# Mutating an antibody against a nuclear transport factor 2 family protein

The starting design is an antibody Fv modelled against a nuclear transport factor 2 family protein from Cryobacterium. None of these antibodies has been made or assayed; structures and outcomes alike are computed.

Target: MPTNFDIARAYWDAEITRDLDAIMAFYRDDATFVAPGWNLQGHDAIRGFYANASDLYPGLEVAIVHETTSGAESAFEWQSVLITSAGIRYPLRGINCMTVIGGKFAAVRSFYDTAELTSA

Starting design: VH: QVQLVQSGAEVKETGESLNISCKVSGNSLTSRAISWVRQMPGNGLEWMGRIFLGNSNTNYRPSFQGHVTISADKSTSTAYLQWRSLKASDTAMYYCARDNSGRLMDPSKSTAFDIWGQGTMVTVSS VL: EIVMTQSPLTLPVTPGAPASISCRSSQSLLDSFGKNYLDWYLQKPGQSPQLLIYLASKRASGVPDRFSGSGSGTDFTLKISRVEAEDVGVYYCMQLRAGYDFGQGTRLEIK

In silico complex, binder last:
């Protein structure tokens, strides 16, 4: 039915709203999440990552730049702008490696350079 | 086709309260934030503040902080600009604009104020 | 807060002639990925503003190709290759690198 790309687009549509319930609907209950400074297991822990991101960067713009998919596993190159409550725009780029099982994320590994996130 | 429809012109006196609205009509999956822009008579454009419709996070130009309140009703896709106590200097045209902050970027789409409301004229007599 | 300075403030133009409007920012609008956070807007008489150019040089949907934007960092230019009567109005630049700040506007007039 929906491709991994269709699921990723819908997920990023949810993430840019910062609606935590909508975002978490894309994750399996037993999902894992790895990003710089984060190594998380399960819904409650992963929700904490998104709650923190929403607090620091209420604005988010994302473009999917490239996709590579092999079965249930996909890598998505993305470009984004994180926007603080003061309106400061921080450009960020990275790659998410995602395992999709039953239309939901079973595992997400996000790679980006945190040095791009500096104070104005 | 997305449109921003603002409430009608207002004539008020100093000290009165006011709430003007901006409704997003049409099918818009990209309307994530609304900005308010003031234009005083004979003057240029001045950004007042922004609200993200999904989480109600707001940001104000410091000169407007505490004087106006920006709010939204996500279920009706409507943003509001409210004064508790109007001043004569609040006489102006007020625009809302779709703020493309917090959207999925597409090479064919803008990251700016691409859609504007028709404006709400507010006249405040002393 | 970034101060945006436009010149000229009034620009009378003969129909069919080119026009050029300058916008300068007090801080660089360029990010580390090469994006310039500068928009151009036109407000025609009696109308709401409309977006012309975004990211300094990209034309918004439906904007004629006689409009072009250029520049980087702190210095930006809007050009109209052949001015038409419908181009009359006030042109504003706006930065969106950190918050939003408009220039004071340039009134384009047909003479």
């Amino acid at each position: 039915m929906p491709t991994n790309f269709d699921i990723a687009r819908a997920y990023w549509d949810a993430e840019i709203t910062r609606d935590l319930d909508a975002i978490m609907a894309f994750y399996r209950d037993d999902a894992t999440f790895v990003a710089p400074g984060w190594n998380l297991q399960g819904h409650d822990a992963i929700r904490g990552f998104y709650a923190n991101a929403s607090d620091l960067y209420p604005g988010l713009e994302v473009a999917i730049v490239h996709e590579t998919t092999s079965g249930a596993e996909s890598a998505f190159e993305w470009q984004s702008v994180l926007i603080t409550s003061a309106g400061i725009r921080y450009p960020l780029r990275g790659i998410n490696c995602m395992t999709v099982i039953g239309g939901k994320f079973a595992a997400v590994r996000s790679f980006y350079d945190t040095a791009e996130l500096t104070s104005a | 086709q997305v449109q921003l429809v603002q409430s009608g012109a207002e004539v008020k006196e100093t000290g009165e309260s006011l709430n003007i609205s901006c409704k997003v009509s049409g099918n818009s999956l990209t309307s994530r934030a609304i900005s308010w822009v003031r234009q005083m008579p004979g003057n240029g454009l001045e950004w007042m503040g922004r609200i993200f419709l999904g989480n109600s996070n707001t940001n104000y130009r410091p000169s407007f902080q505490g004087h106006v309140t920006i709010s939204a009703d996500k279920s009706t896709s409507t943003a509001y600009l409210q004064w508790r106590s109007l001043k004569a200097s609040d006489t102006a045209m007020y625009y809302c604009a779709r703020d493309n902050s917090g959207r999925l970027m597409d090479p064919s789409k803008s990251t700016a104020f691409d859609i504007w409301g028709q404006g709400t004229m507010v006249t405040v007599s002393s | 807060e970034i101060v945006m300075t436009q010149s000229p403030l009034t620009l009378p133009v003969t129909p069919g002639a080119p026009a050029s409007i300058s916008c300068r920012s007090s801080q660089s609008l360029l990010d580390s990925f090469g994006k310039n956070y500068l928009d151009w807007y036109l407000q025609k008489p009696g109308q709401s503003p409309q977006l012309l150019i975004y990211l300094a040089s990209k034309r918004a949907s439906g904007v004629p190709d006689r409009f072009s934007g250029s520049g980087s960092g702190t210095d930006f230019t809007l050009k109209i290759s052949r001015v038409e009567a419908e181009d009359v109005g006030v042109y504003y630049c706006m930065q969106l690198r950190a918050g939003y700040d408009f220039g004071q506007g340039t009134r384009l007039e047909i003479k």

Numbering is sequential along each chain, without an antibody scheme. Heavy-chain CDR-H3 forms backbone hydrogen bonds with target strand residues L60 and V62, while light-chain CDR-L3 does the same with target G87 and R89. Alongside them, CDR-H2 meets target P58 and S85, and CDR-L1 covers target P91 to R93. Each step mutates the baseline, the best design so far.

## Step 1: heavy-chain G102D, light-chain F33T

What happens when CDR-H3 gains an aspartate and CDR-L1 trades phenylalanine for threonine?

Result: The variant is a far poorer predicted binder, with no reliable placement. In the baseline, light-chain F33 rests against target P91, L92 and R93, and heavy-chain G102 grazes target E61. Lost aromatic coverage or repulsion between acids could be responsible.

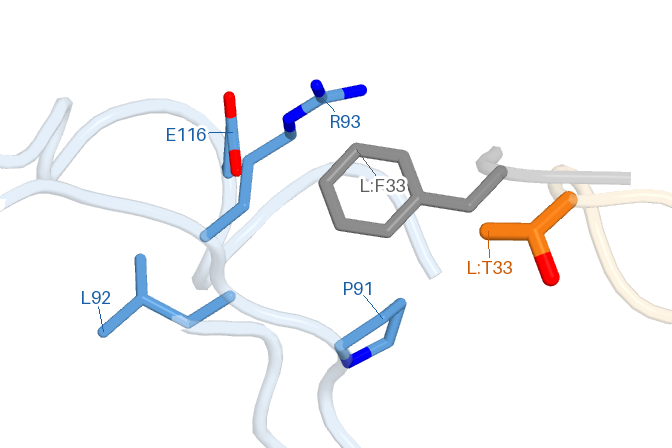
Light-chain F33T near target P91, L92 and R93, with the old side chain gray, the new one orange and the target blue. Dashes in these pictures mark polar contacts in a single prediction; the text counts only contacts that most of the models share.

## Step 2: heavy-chain N100D, light-chain S32L and F33R

How does an acid in CDR-H3 fare alongside leucine and arginine in CDR-L1?

Result: These mutations are predicted to impair binding severely, leaving the pose uncertain. Leucine cannot reproduce the hydrogen bond from light-chain S32 to target E116, and the arginine would sit near the like-charged target R93. Heavy-chain D100 would also bring an acid near target E61. Any of these may contribute.

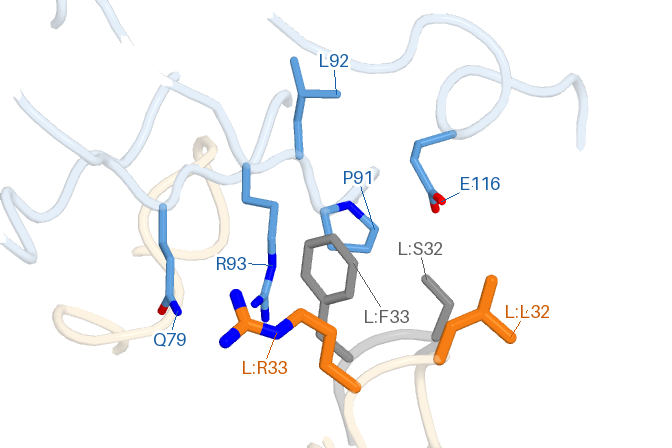
Light-chain F33R and S32L, laid onto the earlier pose, near target P91, R93 and E116.

## Step 3: heavy-chain G54D, N57S and R103D

What about an aspartate and a serine in CDR-H2, with a charge reversal in CDR-H3?

Result: This is a much poorer predicted binder, and it cannot be placed with confidence. In the baseline, heavy-chain G54 skims target T17, N57 meets target P58, and R103 bonds to target L60 and V62. Those bonds use backbone atoms that aspartate also has, so the contacts leave the cause open.

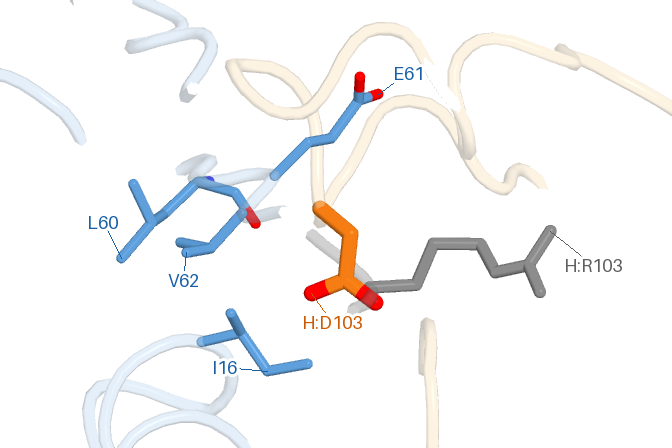
Heavy-chain R103D, laid onto the earlier pose, beside target L60, E61 and V62.

## Step 4: heavy-chain K109G, light-chain L96R

What follows if CDR-H3 loses a positive charge and CDR-L3 gains one?

Result: The pair is predicted to improve binding and enters the baseline. Heavy-chain position 109 has no persistent target contact before or after. Light-chain R96 keeps the backbone hydrogen bond to target R89 but replaces leucine's packing with a nearby like charge. These contacts do not explain the gain.

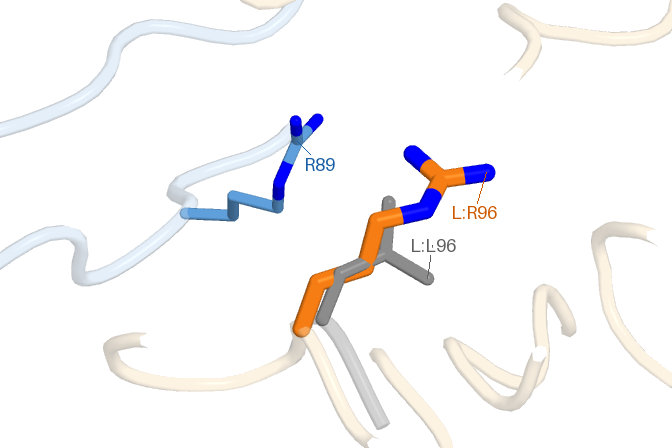
Light-chain L96R beside target R89.

## Step 5: heavy-chain P107L, light-chain R97Q and A98Y

How does the design respond to leucine in CDR-H3, with glutamine and tyrosine in CDR-L3?

Result: It becomes a far better predicted binder, and all three mutations carry forward. Light-chain Y98 lies against target I88, which alanine only brushed, plausibly burying more nonpolar surface. Light-chain Q97 keeps the backbone pairing with target R89 but loses arginine's additional hydrogen bond. Heavy-chain L107 touches target V65, where proline also reached A63. Elsewhere, hydrogen bonding to target S85 passes from heavy-chain N59 to N57. No single mutation can take the credit.

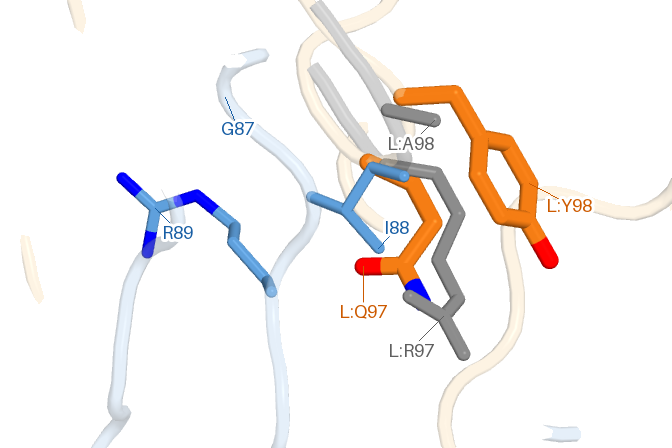
Light-chain R97Q and A98Y beside target G87, I88 and R89.

## Step 6: heavy-chain D106V, light-chain Q97L

What if a polar residue in each CDR3 loop turns hydrophobic?

Result: Binding is predicted to be greatly impaired, and no dependable pose emerges. Heavy-chain D106 only grazes target A63 in the baseline, and light-chain Q97 bonds to target R89 through its backbone. An effect on loop shape is possible, but the contacts cannot settle it.

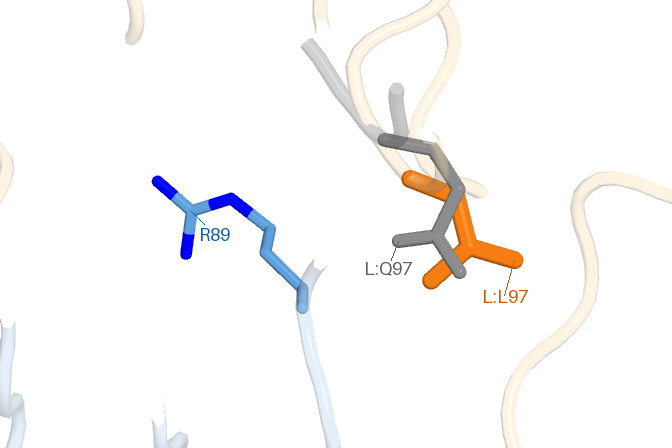
Light-chain Q97L beside target R89.

## Step 7: heavy-chain R32L

Does it matter if this CDR-H1 arginine becomes leucine?

Result: Predicted binding is essentially unchanged, and the baseline keeps arginine. Heavy-chain R32 leans on target helix residues I16 and T17, whereas leucine makes no lasting contact. That packing seems to contribute little here.

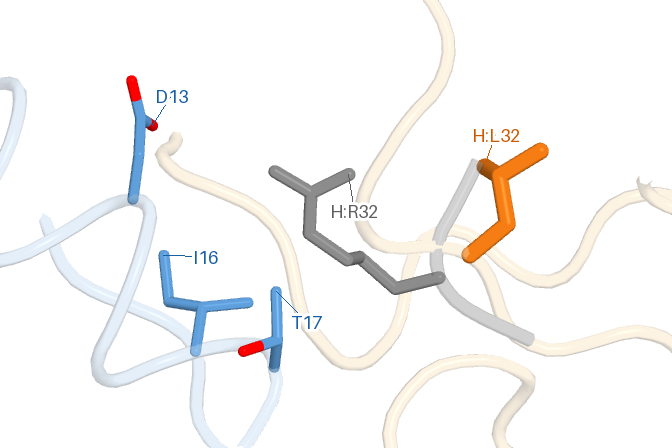
Heavy-chain R32L near target D13, I16 and T17.

## Step 8: heavy-chain N100G

What comes of removing this CDR-H3 side chain?

Result: The variant is a better predicted binder and becomes the baseline. Asparagine scarcely reaches target E61, and glycine makes no stable contact, so the benefit looks indirect. Heavy-chain R32 leaves target I16 and forms a salt bridge with target E61, though it also nears the positive R89. The heavy-chain L104 backbone gains a hydrogen bond to target D13. Glycine may supply room or flexibility for these adjustments.

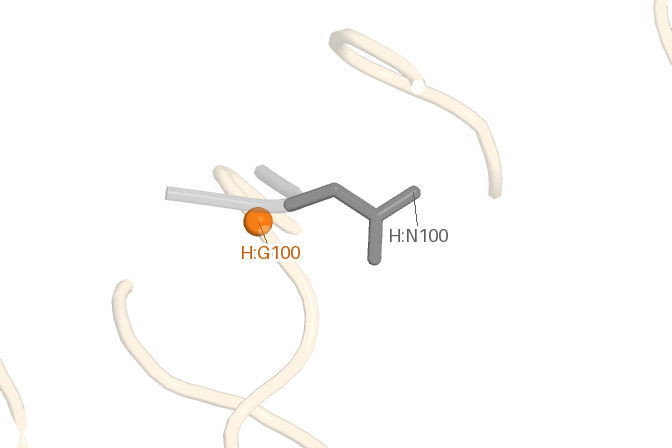
Heavy-chain N100G, with no target residue close enough to be drawn.

## Step 9: heavy-chain N59M and M105H, light-chain Q97E

How do methionine in CDR-H2, histidine in CDR-H3 and glutamate in CDR-L3 fare together?

Result: They make a far poorer predicted binder. Heavy-chain M59 extends its contact from target S85 to A86 and G87, but light-chain E97 loses the backbone pairing with target R89. Heavy-chain H105 keeps the bond to target V62 while giving up methionine's contact with E61. The heavy-chain R32 salt bridge also disappears, so several causes are possible.

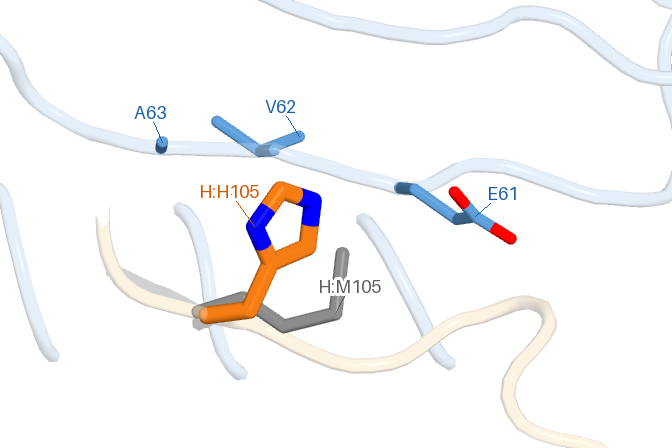
Heavy-chain M105H beside target E61, V62 and A63.

## Step 10: heavy-chain F52L, light-chain G99S

What if leucine replaces a CDR-H2 phenylalanine while a CDR-L3 glycine becomes serine?

Result: The pair is predicted to impair binding sharply. Heavy-chain F52 covers target P58 and G59, while leucine reaches only P58; a flat ring probably suits the exposed glycine backbone better. Light-chain S99 keeps the backbone bond to target G87 but may share the blame. Heavy-chain R32 loses its salt bridge, and heavy-chain R50 its hydrogen bond to target S85.

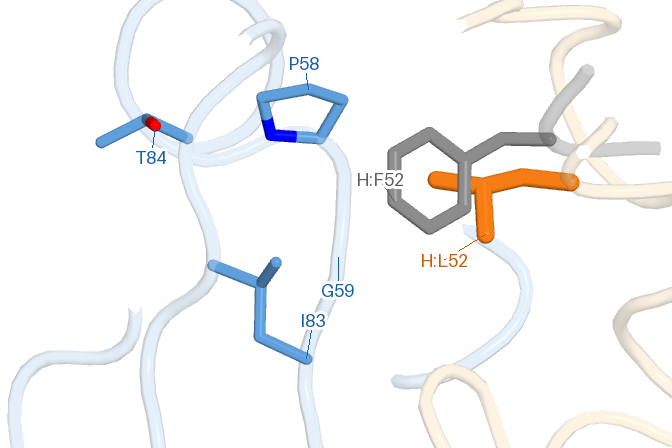
Heavy-chain F52L near target P58, G59, I83 and T84.

## Step 11: heavy-chain D106W

What does tryptophan do in place of this CDR-H3 aspartate?

Result: It yields a much poorer predicted binder. Tryptophan reaches target F5, R9 and I64, where aspartate merely skimmed A63. However, the heavy-chain R32 salt bridge and the bond from heavy-chain L104 to target D13 are lost. The added bulk may buy surface contact at the expense of polar interactions.

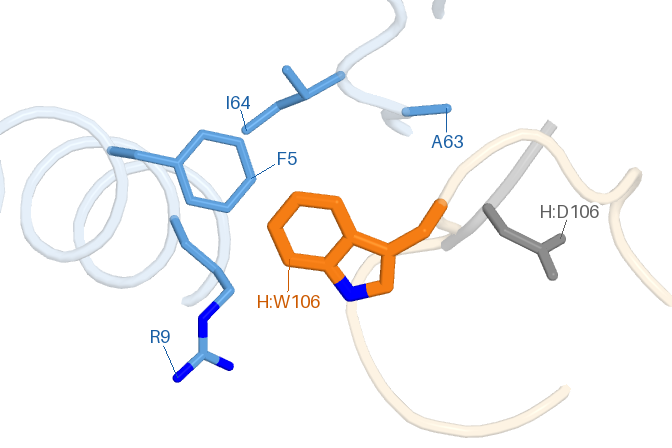
Heavy-chain D106W near target F5, R9, A63 and I64.

## Step 12: light-chain F33Q

How does glutamine compare with phenylalanine in CDR-L1?

Result: Glutamine is predicted to impair binding greatly. Light-chain F33 spans target P91, L92, R93 and E116, while glutamine retains only P91, and some heavy-chain contacts shift too. This lone mutation suggests that the patch favors a broad nonpolar face, consistent with steps 1 and 2.

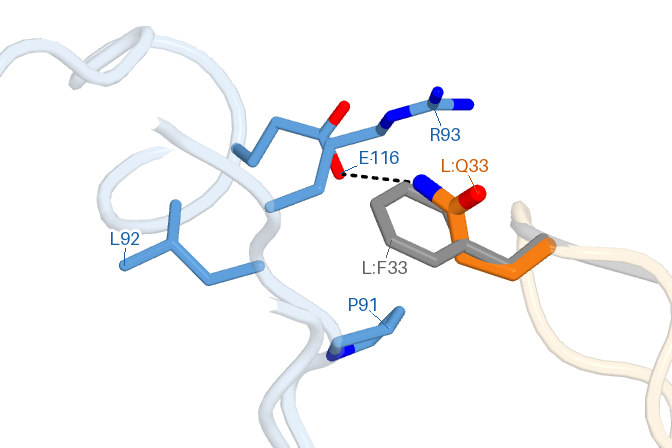
Light-chain F33Q beside target P91, L92, R93 and E116.

## Step 13: heavy-chain S110N

What happens when one small polar residue replaces another in CDR-H3?

Result: A far poorer predicted binder emerges. Heavy-chain S110 nestles against target E61 and hydrogen-bonds to it, whereas asparagine holds no consistent contact. Heavy-chain R32 and L104 also lose their bonds to target E61 and D13. Serine's short hydroxyl probably fits a geometry that the longer amide cannot match.

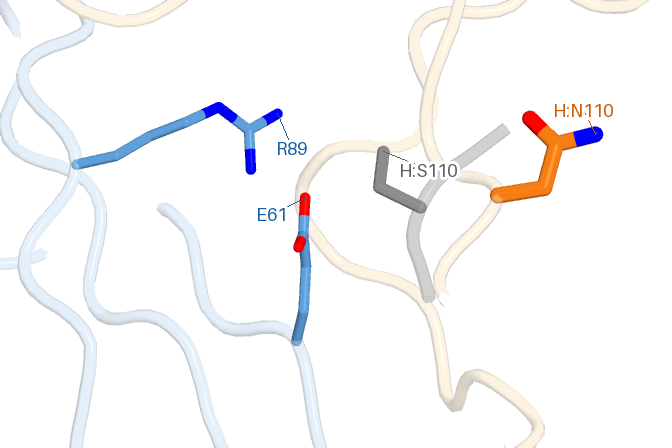
Heavy-chain S110N near target E61 and R89.

## Step 14: heavy-chain L104R, light-chain Q97L

What is the effect of arginine in CDR-H3 combined with leucine in CDR-L3?

Result: Together they are predicted to impair binding heavily. Heavy-chain L104 sits among target R9, W12, V62 and I64. Arginine gains a salt bridge to target D13, but leaves the hydrophobic residues and lies beside the positive R9, probably a poor exchange. Light-chain L97 keeps its backbone bond to target R89, yet it also appears in step 6 and cannot be cleared.

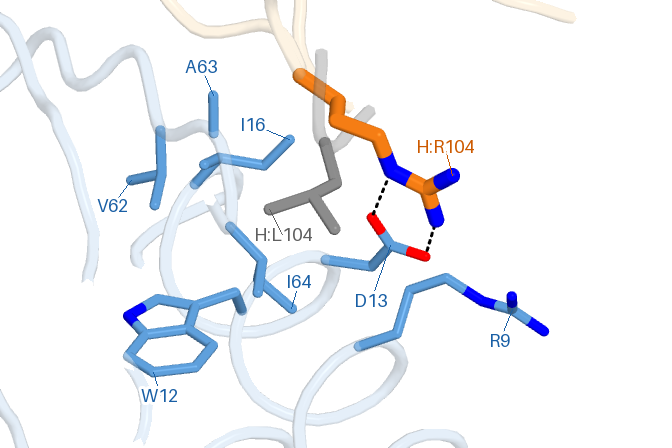
Heavy-chain L104R near target R9, W12, D13, V62 and I64.

## Step 15: heavy-chain N55D, light-chain F33I

Where do aspartate in CDR-H2 and isoleucine in CDR-L1 leave the design?

Result: It is a much poorer predicted binder, with an unresolved position on the target. Heavy-chain N55 hydrogen-bonds to target S54 in the baseline, and aspartate lacks its donor group. Isoleucine is nonpolar but may not cover target P91 to R93 as the ring does. The two effects cannot be separated.

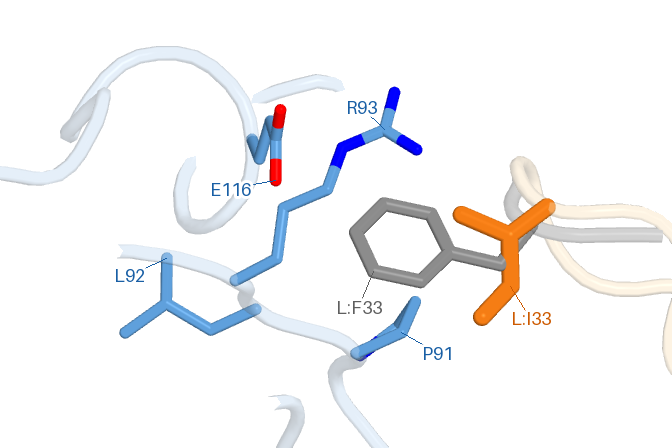
Light-chain F33I, laid onto the earlier pose, near target P91, L92, R93 and E116.

## Step 16: heavy-chain N57S

What does this CDR-H2 mutation do on its own?

Result: Serine is predicted to impair binding substantially. Heavy-chain N57 touches target P58 and S85 and hydrogen-bonds to S85. Serine keeps only P58, probably being too short to span both. The bonds from heavy-chain R32 to target E61 and heavy-chain L104 to target D13 vanish as well.

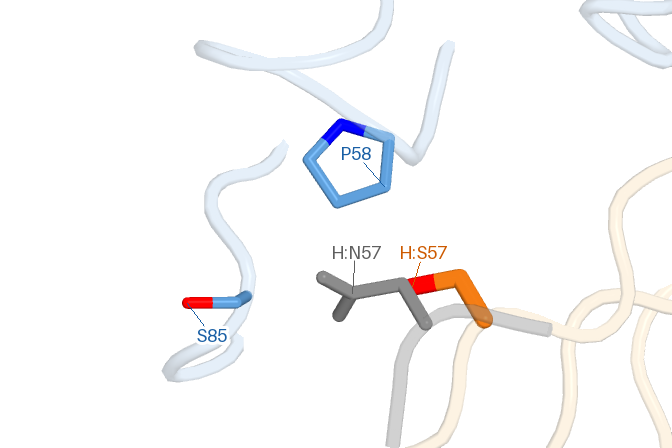
Heavy-chain N57S beside target P58 and S85.

## The final design

The best design is the baseline from step 8, a far better predicted binder than the start, with a confidently modelled interface. It carries heavy-chain N100G, P107L and K109G, and light-chain L96R, R97Q and A98Y.

Final design: VH: QVQLVQSGAEVKETGESLNISCKVSGNSLTSRAISWVRQMPGNGLEWMGRIFLGNSNTNYRPSFQGHVTISADKSTSTAYLQWRSLKASDTAMYYCARDGSGRLMDLSGSTAFDIWGQGTMVTVSS VL: EIVMTQSPLTLPVTPGAPASISCRSSQSLLDSFGKNYLDWYLQKPGQSPQLLIYLASKRASGVPDRFSGSGSGTDFTLKISRVEAEDVGVYYCMQRQYGYDFGQGTRLEIK

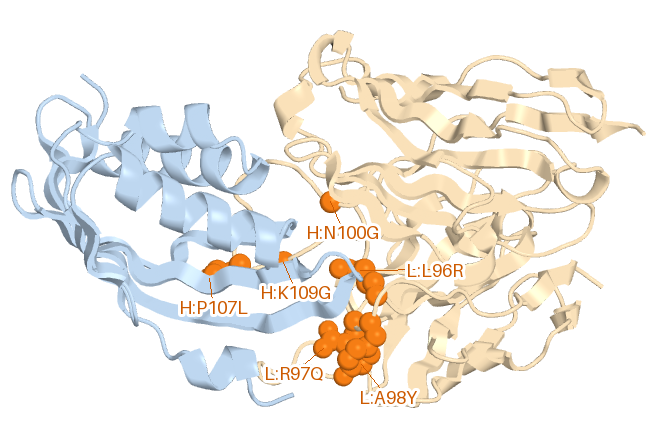
The whole final complex, with the target pale blue, the binder pale orange and the side chains that differ from the start as orange spheres.

## What does this target want from a binder?

The predictions favor backbone pairing with target V62, G87 and R89, supported by well-fitted nonpolar side chains. The clearest case is an aromatic ring at light-chain 33, over target P91 to R93. Evidence from combined mutations also supports heavy-chain F52 on target P58 and G59, heavy-chain L104 against target W12, V62 and I64, and light-chain Y98 on target I88.

At polar sites, they favor heavy-chain N57 for target S85 and heavy-chain S110 for target E61. Glycine is preferred at heavy-chain 100, perhaps because it lets heavy-chain R32 reach that same glutamate.

They argue against replacing those rings, resizing those hydrogen-bonding side chains, adding bulk at heavy-chain 106 and, less certainly, placing a charge at heavy-chain 104. Extra contact is not favored when it comes with the loss of the polar bonds to target E61 and D13.